# Mutating an antibody Fv against a SiaC family protein

The target is a SiaC family regulatory phosphoprotein domain-containing protein from Bacteroidota, possibly just one domain of it. Its binding site is mostly helical, with hydrophobic side chains beside an acidic stretch.

Target sequence: MKSYSVNGTLVSPAVDFNIETRVLEISGYSRPENVRDFYFPLIQWLDDLNVFLVNNRSLNVSIEPFTFKFKFIYFNSSSAKFIYDIIIMLNNFQKDGFPMKIYWYYDADDDELREAGEELSDMANVPFFYVESKRE

Starting Fv: VH: EVQLVQSGAEVKKPGSSVKVSCKASGGIFVLSIISWVRQAPGQGLEWMGGISPLLDTTNYAQKFQGRVTITADESTSTAYMELSSLRSEDTAVYYCARVREKGNNIEVLSWGQGTLVTVSS VL: NFMLTQPHSVSESPGKTVTISCTRSSGSIGSNDVYWYQQRPGSAPTTVIYRNDQRASGVPDRFSGSIDSSSNSASLTISGLKTEDEADYYCQSTDSSTESAVFGGGTKLTVL

Predicted structure:
């Protein structure tokens, strides 16, 4: 199972899914022209990780948690649908016995981004750790 | 904050339909759960139904089942409520409201300004 | 599939205290949170109490909410009544079985 990374653009997030550190991160702006083409590889990679962990449960008994960090500056409605699907998948990791901590980052003066995290958490019934970031 | 701005007042004949719009600004529209509440003159508040655009789900009060249709257009950040087969007792102010659904509770976070619909022959 | 019953009207003099009741007809009042809205003529409702007893931003501390399990009711209490408190007040809860909001019938508060 290999780590996955994508460089960010002005319209699409940076992705850094690191198997060795168990830190999975998505950051930046999310308004890609083809949202499905951007997010499907991420969703497939997370599904492959779940399958990998299940298939190696007896050989690789680790209680070290994965950490998933949402560090968006902005995301649009079409991205939100895929972000919700990712959150549901992360919850399934935990249900399968693989600890998953979910962090939602927001700028101190961005009440809308904080509220978006709260709505996603409530709709998915999945708790987040909220992390306030300072500007710059 | 999400702000809700509704379409203007309407006068309708019995038997026709009305479609009221509710445009949201601020926040991320697909995450807004929009409910519709009406108030007949001199009467109380009556919940009609709601929509979650993210989950693509609608829920209607039994009283309005079959007559009400609630939709959302993500490209314009607008929710709609259409009430068909109008009767004089459907004369009311129609409010849209953004709600939070958490722990089997519905909490109204903000209200639109209301749209008066008058049904008269 | 329950109702919330409020008195049709209440009145009291400036400076006094009024309590508006909201009685749930079936199931426990404690099963779902209760919200209170103020509505002035010609205006949309505004929240004054959320989650049983929390004041909304900008609401004076003379407004308070409570739950009484023995009478299966919620109450909105307004102390130190002012003429600007004259409005309609609605309680609201949630029917978990139908996933719908349930409003009380409303109470007209008159400050004499």
């Amino acid at each position: 199972m290999k780590s996955y990374s994508v460089n960010g653009t002005l319209v699409s997030p940076a992705v850094d899914f690191n198997i060795e550190t168990r830190v999975l991160e998505i950051s930046g702006y999310s308004r890609p022209e083809n949202v499905r083409d951007f997010y499907f590889p991420l969703i497939q990679w997370l599904d492959d990780l779940n399958v990998f962990l299940v298939n190696n449960r007896s050989l690789n008994v680790s209680i070290e948690p994965f950490t998933f960090k949402f560090k968006f500056i902005y995301f649009n409605s079409s991205s939100a649908k895929f972000i919700y699907d990712i959150i549901i998948m992360l919850n399934n990791f935990q249900k399968d016995g693989f600890p998953m901590k979910i962090y939602w980052y927001y700028d101190a003066d961005d009440d809308e981004l904080r509220e978006a995290g709260e709505e996603l958490s409530d709709m998915a019934n999945v708790p987040f750790f909220y992390v306030e970031s300072k500007r710059e | 904050e999400v702000q809700l701005v509704q379409s203007g007042a309407e006068v309708k004949k019995p038997g026709s339909s009305v479609k009221v719009s509710c445009k949201a600004s601020g926040g991320i529209f697909v995450l807004s759960i929009i409910s519709w509440v009406r108030q007949a003159p001199g009467q109380g508040l009556e919940w009609m139904g709601g929509i979650s655009p993210l989950l693509d789900t609608t829920n209607y009060a039994q009283k309005f089942q079959g007559r009400v249709t609630i939709t959302a257009d993500e490209s314009t950040s607008t929710a709609y409520m259409e009430l068909s087969s109008l009767r004089s007792e459907d004369t009311a102010v129609y409010y849209c409201a953004r709600v939070r659904e958490k722990g089997n509770n519905i909490e109204v976070l903000s209200w639109g300004q209301g749209t008066l619909v008058t049904v008269s022959s | 599939n329950f109702m919330l019953t409020q008195p049709h009207s209440v009145s009291e003099s400036p400076g006094k205290t009024v309590t508006i009741s909201c009685t749930r007809s079936s199931g426990s009042i404690g099963s779902n949170d209760v919200y209170w809205y103020q509505q002035r003529p010609g205006s949309a409702p505004t929240t004054v109490i959320y989650r049983n007893d929390q004041r909304a931003s900008g609401v004076p501390d003379r407004f308070s909410g409570s739950i009484d399990s023995s009478s299966n009711s919620a109450s909105l209490t307004i102390s130190g009544l002012k003429t600007e408190d004259e409005a309609d007040y609605y309680c609201q809860s949630t029917d978990s079985s139908t996933e719908s909001a349930v409003f009380g019938g409303g109470t007209k508060l008159t400050v004499l």

All structures and binding changes here are computed, and none has been checked by experiment. Numbering is sequential along each chain. Antibody residues carry a VH or VL label, and unlabelled residues belong to the target.

Initially, CDR-H1 and CDR-H2 cover a patch including Phe75, Tyr84, Leu120 and Met123, while CDR-H3 forms salt bridges with Glu115, Glu118, Glu119 and Asp122.

## VH I28T/K102N

VH Ile28 in CDR-H1 rests against Phe75, and VH Lys102 in CDR-H3 forms a salt bridge with Asp122. In the modelled complex, this mutant binds less favorably than the starting design.

VH Thr28 has no lasting contact, and VH Asn102 touches Asp122 without pairing charges. Either loss could explain the result, despite small contact gains elsewhere.

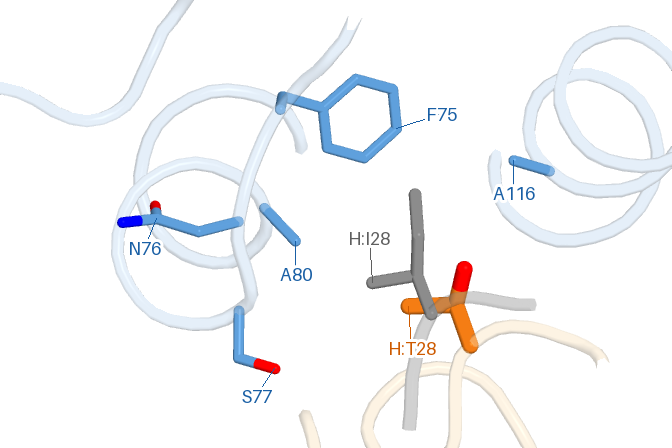
VH I28T near Phe75, Asn76 and Ser77, with the old side chain gray, the new one orange and target residues blue. The close-ups each come from a single predicted structure, whose polar contacts are dashed; the discussion ignores those that don't recur across predictions.

## VH L31P/R100Q

VH Leu31 in CDR-H1 nestles among Phe75, Ala116, Leu120 and Met123, while VH Arg100 in CDR-H3 pairs with Glu118, Glu119 and Asp122. The predicted change in binding is a large decrease.

The mutant cannot be placed reliably on the target, so its contacts are unknown. Lost hydrophobic bulk, a proline-distorted loop and lost charge are all plausible causes.

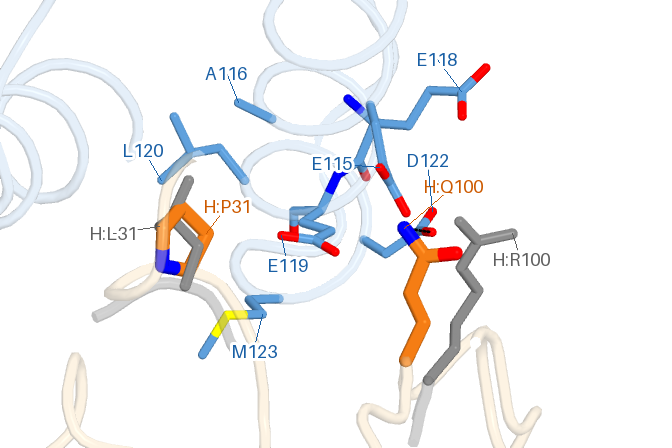
VH L31P/R100Q with Ala116, Glu119, Leu120, Asp122 and Met123.

## VH G26M/L55I

VH Gly26 in CDR-H1 grazes Glu112, and VH Leu55 in CDR-H2 leans on Tyr84. With both mutations, binding is expected to be poorer.

Both new residues keep those contacts, but VH Arg98 loses its salt bridge to Glu119. The cost may therefore be indirect, and it cannot be assigned to either mutation.

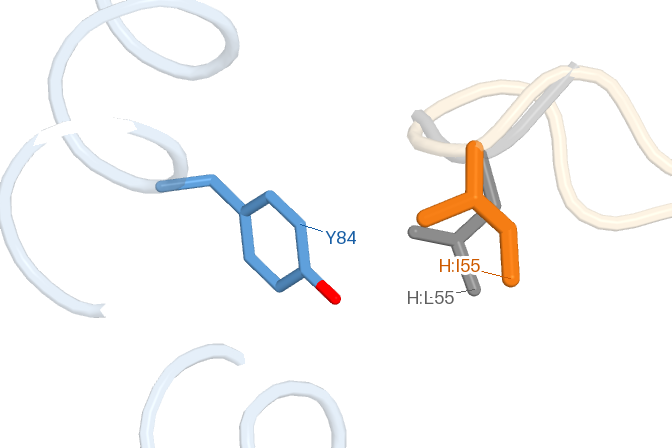
VH L55I beside Tyr84.

## VH G26K/L54Y

VH Gly26 only brushes Glu112, whereas VH Leu54 in CDR-H2 sits against Lys81, Tyr84 and Met123. The mutant's predicted affinity falls sharply.

No trustworthy binding arrangement emerges. Tyrosine may be too bulky for the leucine's space, though replacing the flexible glycine could also hurt.

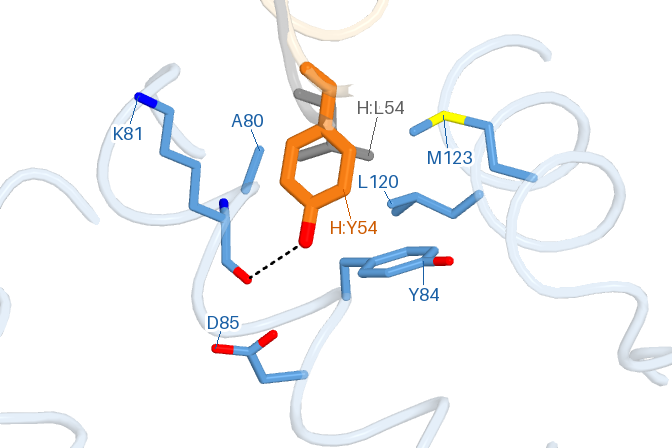
VH L54Y among Lys81, Tyr84, Asp85 and Met123.

## VH L54A

This mutation trims the leucine touching Lys81, Tyr84 and Met123 to a methyl side chain. In simulations, the mutant binds far less favorably than the starting design.

The complex is too uncertain to read contacts from, but the single change shows that this position matters. Leucine probably provides a hydrophobic fit that alanine is too small, and tyrosine perhaps too large, to reproduce.

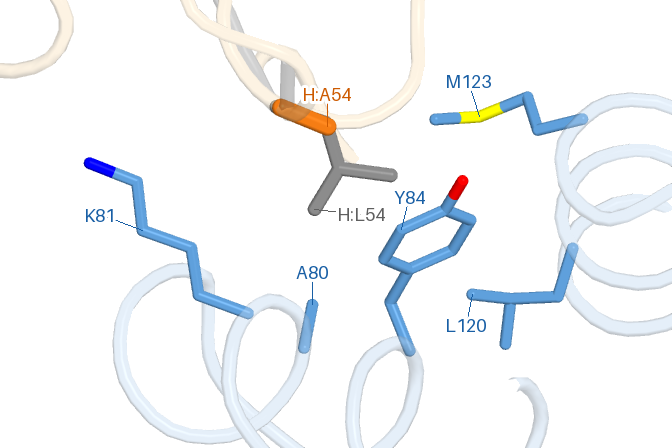
VH L54A with Lys81, Tyr84, Leu120 and Met123.

## VH R100P/L109F

In CDR-H3, VH Arg100 bridges to Glu118, Glu119 and Asp122, and VH Leu109 lightly touches Glu115 and Glu119. The computed effect is a steep drop in binding.

Again, there is no dependable pose. Both mutants lacking VH Arg100 fare badly, suggesting that its charge matters, although each carries a second mutation.

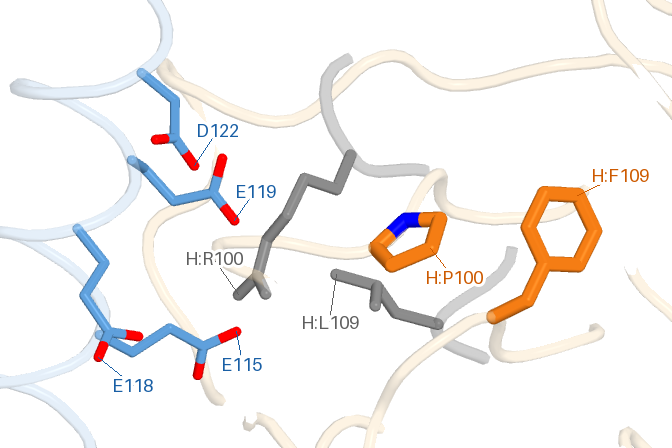
VH R100P/L109F laid onto the earlier design's pose, near Glu115, Glu118, Glu119 and Asp122.

## VH G27Y/V30L

In CDR-H1, the backbone of VH Gly27 hydrogen-bonds to Glu112, and VH Val30 contacts Ser77. If both are mutated, binding is predicted to be much poorer.

VH Leu30 reaches Ser77 and Lys81, but VH Tyr27 makes no stable contact. VH Ile33 also loses Met123, and VH Lys102 loses its salt bridge. Replacing glycine may reshape the loop and shift the Fv, though the leucine could contribute.

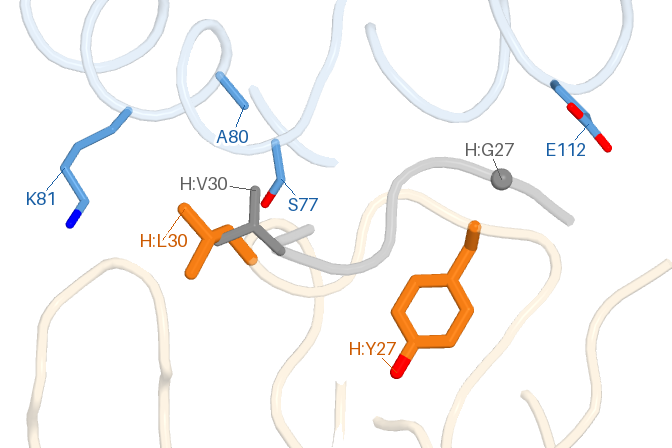
VH G27Y/V30L near Ser77, Lys81 and Glu112.

## VH I28M

Still on the starting design, this mutation replaces the isoleucine lying against Phe75. Predicted affinity increases, making this the best design so far.

VH Met28 keeps Phe75 and adds Asn76. Elsewhere, VH Leu31 gains Glu119 and VH Leu54 gains Ala80, while VH Arg100 loses its bridge to Glu118. A long, flexible, nonpolar side chain seems to suit this target loop, consistent with the shorter, polar threonine losing contact.

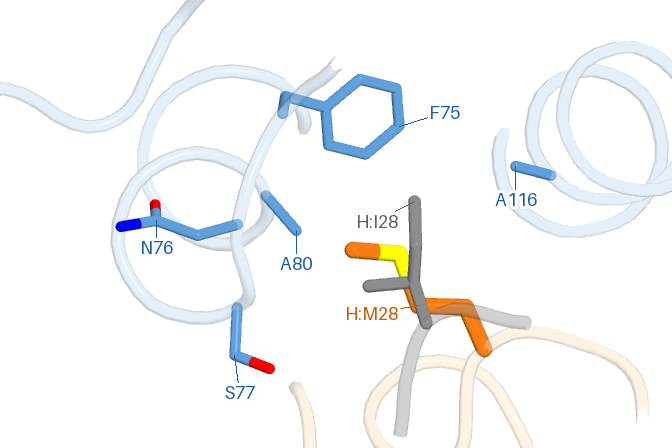
VH I28M beside Phe75, Asn76 and Ser77.

## VH V30I/K102P

With VH I28M carried forward, these mutations replace the valine on Ser77 and the lysine paired with Asp122. In the modelled complex, the mutant binds more favorably than the best design so far, and both mutations are kept.

VH Ile30 stays on Ser77, VH Pro102 lies against Asp122, and VH Arg100 regains Glu118. Proline may steady CDR-H3 in a way asparagine cannot, or isoleucine may fit more snugly. Either way, the lysine's salt bridge appears dispensable here.

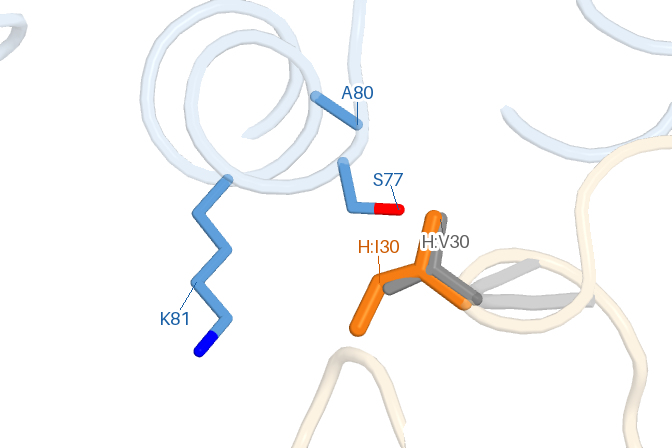
VH V30I near Ser77, Ala80 and Lys81.

## VH N104L

VH Asn104 in CDR-H3 has no persistent target contact. The calculation shows essentially no change in binding, so the mutation is set aside.

Leucine does not engage the target either, which probably explains the tie.

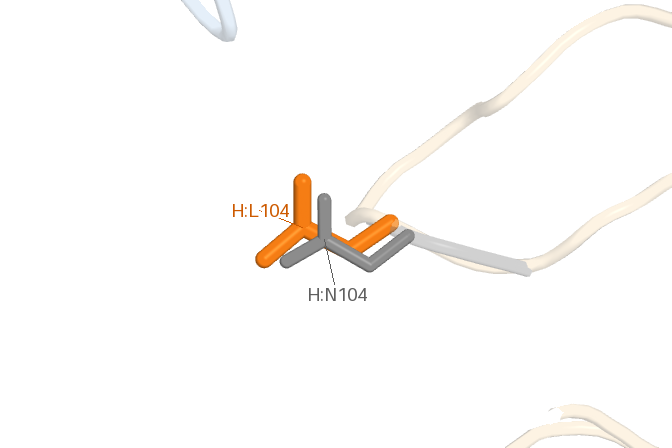
VH N104L, with no target residue close enough to draw.

## VL Q54K

VL Gln54 in CDR-L2 has no regular partner on the target. With lysine there, binding is expected to be comparable, and glutamine stays.

The lysine also finds no partner, presumably lying too far from the acidic stretch for its charge to help.

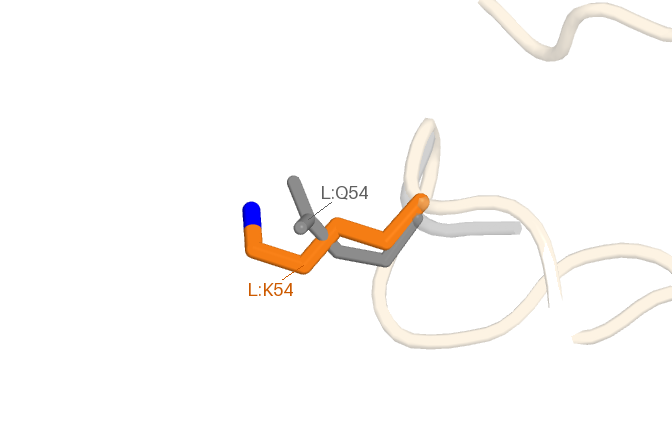
VL Q54K, with no target residue within drawing range.

## VH D56E

VH Asp56 in CDR-H2 makes no sustained contact with the target. The mutant's predicted affinity is about the same, so the mutation is not kept.

The longer VH Glu56 just reaches Lys81. The charges are complementary, but the contact is probably too marginal to matter.

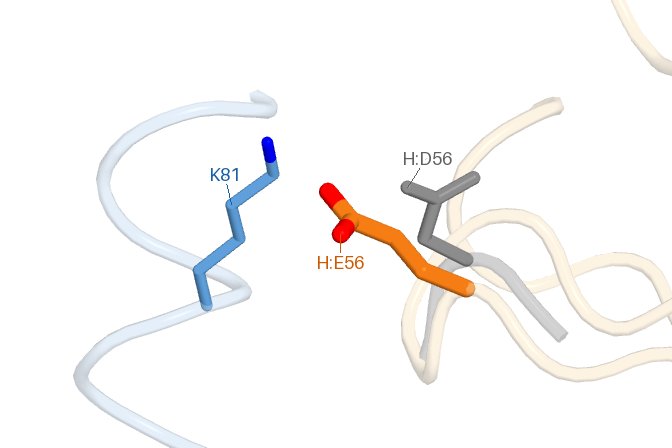
VH D56E beside Lys81.

## VH L31N

In the best design so far, VH Leu31 contacts Ala116, Glu119, Leu120 and Met123. In simulations, the mutant binds far less favorably, so leucine stays.

VH Asn31 keeps Glu119 and Leu120 but loses Ala116 and Met123, while VH Ile30 picks up Lys81. A polar amide is probably costly to bury in this largely nonpolar spot, and the earlier proline mutant also fits a need for hydrophobic bulk.

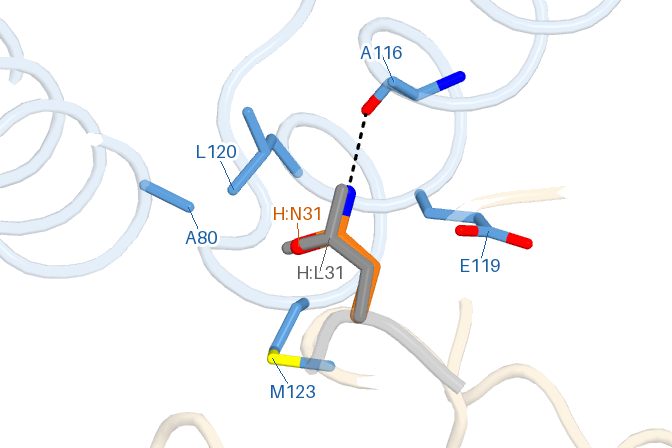
VH L31N among Ala116, Glu119, Leu120 and Met123.

## VH E101T/N104L

In CDR-H3, VH Glu101 skims Asp122, and VH Asn104 has no steady partner. The predicted change in binding is an increase, and both mutations are kept.

VH Thr101 lightly touches Asp122 and Met123, and VH Leu104 now rests on Asn125. Because VH N104L alone is neutral, VH E101T appears necessary, acting alone or with the leucine. Removing a negative charge beside Asp122 may relieve repulsion and let the loop settle closer.

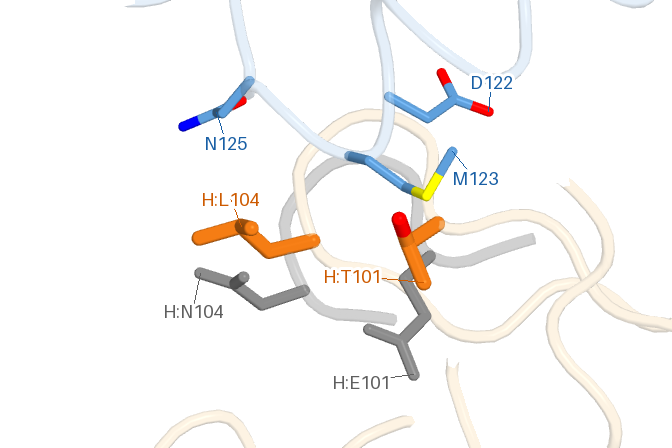
VH E101T/N104L with Asp122, Met123 and Asn125.

## What this target wants from a binder

The best design overall carries VH I28M/V30I/E101T/K102P/N104L. It is predicted to bind far better than the start, with a confidently modelled interface.

Final Fv: VH: EVQLVQSGAEVKKPGSSVKVSCKASGGMFILSIISWVRQAPGQGLEWMGGISPLLDTTNYAQKFQGRVTITADESTSTAYMELSSLRSEDTAVYYCARVRTPGLNIEVLSWGQGTLVTVSS VL: NFMLTQPHSVSESPGKTVTISCTRSSGSIGSNDVYWYQQRPGSAPTTVIYRNDQRASGVPDRFSGSIDSSSNSASLTISGLKTEDEADYYCQSTDSSTESAVFGGGTKLTVL

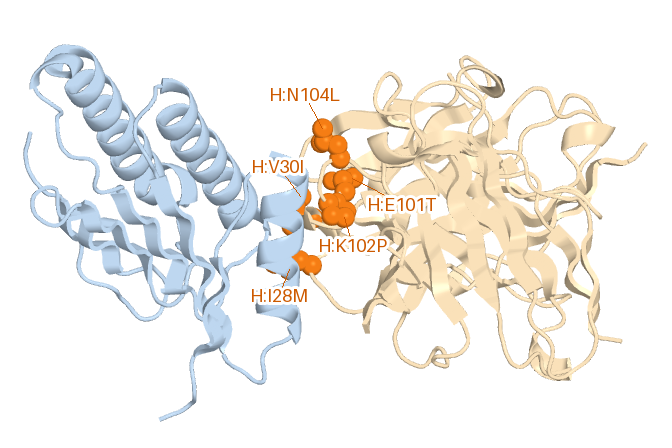
The final complex, with the target pale blue, the binder pale orange and side chains that differ from the start as orange spheres.

The predictions favor a VH-led interface with leucines at VH positions 31 and 54, both against Met123. Around them, VH Met28 reaches Phe75 and Asn76, VH Ile30 covers Ser77, VH Ile33 touches Met123 and VH Leu55 meets Tyr84.

Along the acidic stretch, they favor keeping the positive VH Arg98 and VH Arg100, with uncharged residues at VH positions 101, 102 and 104, although that evidence comes from contacts and paired mutations.

Most clearly, the predictions argue against shrinking VH Leu54 or making VH Leu31 polar. More tentatively, they discourage removing VH Arg100 or putting large side chains in place of VH Gly26 and VH Gly27, where the backbone approaches Glu112.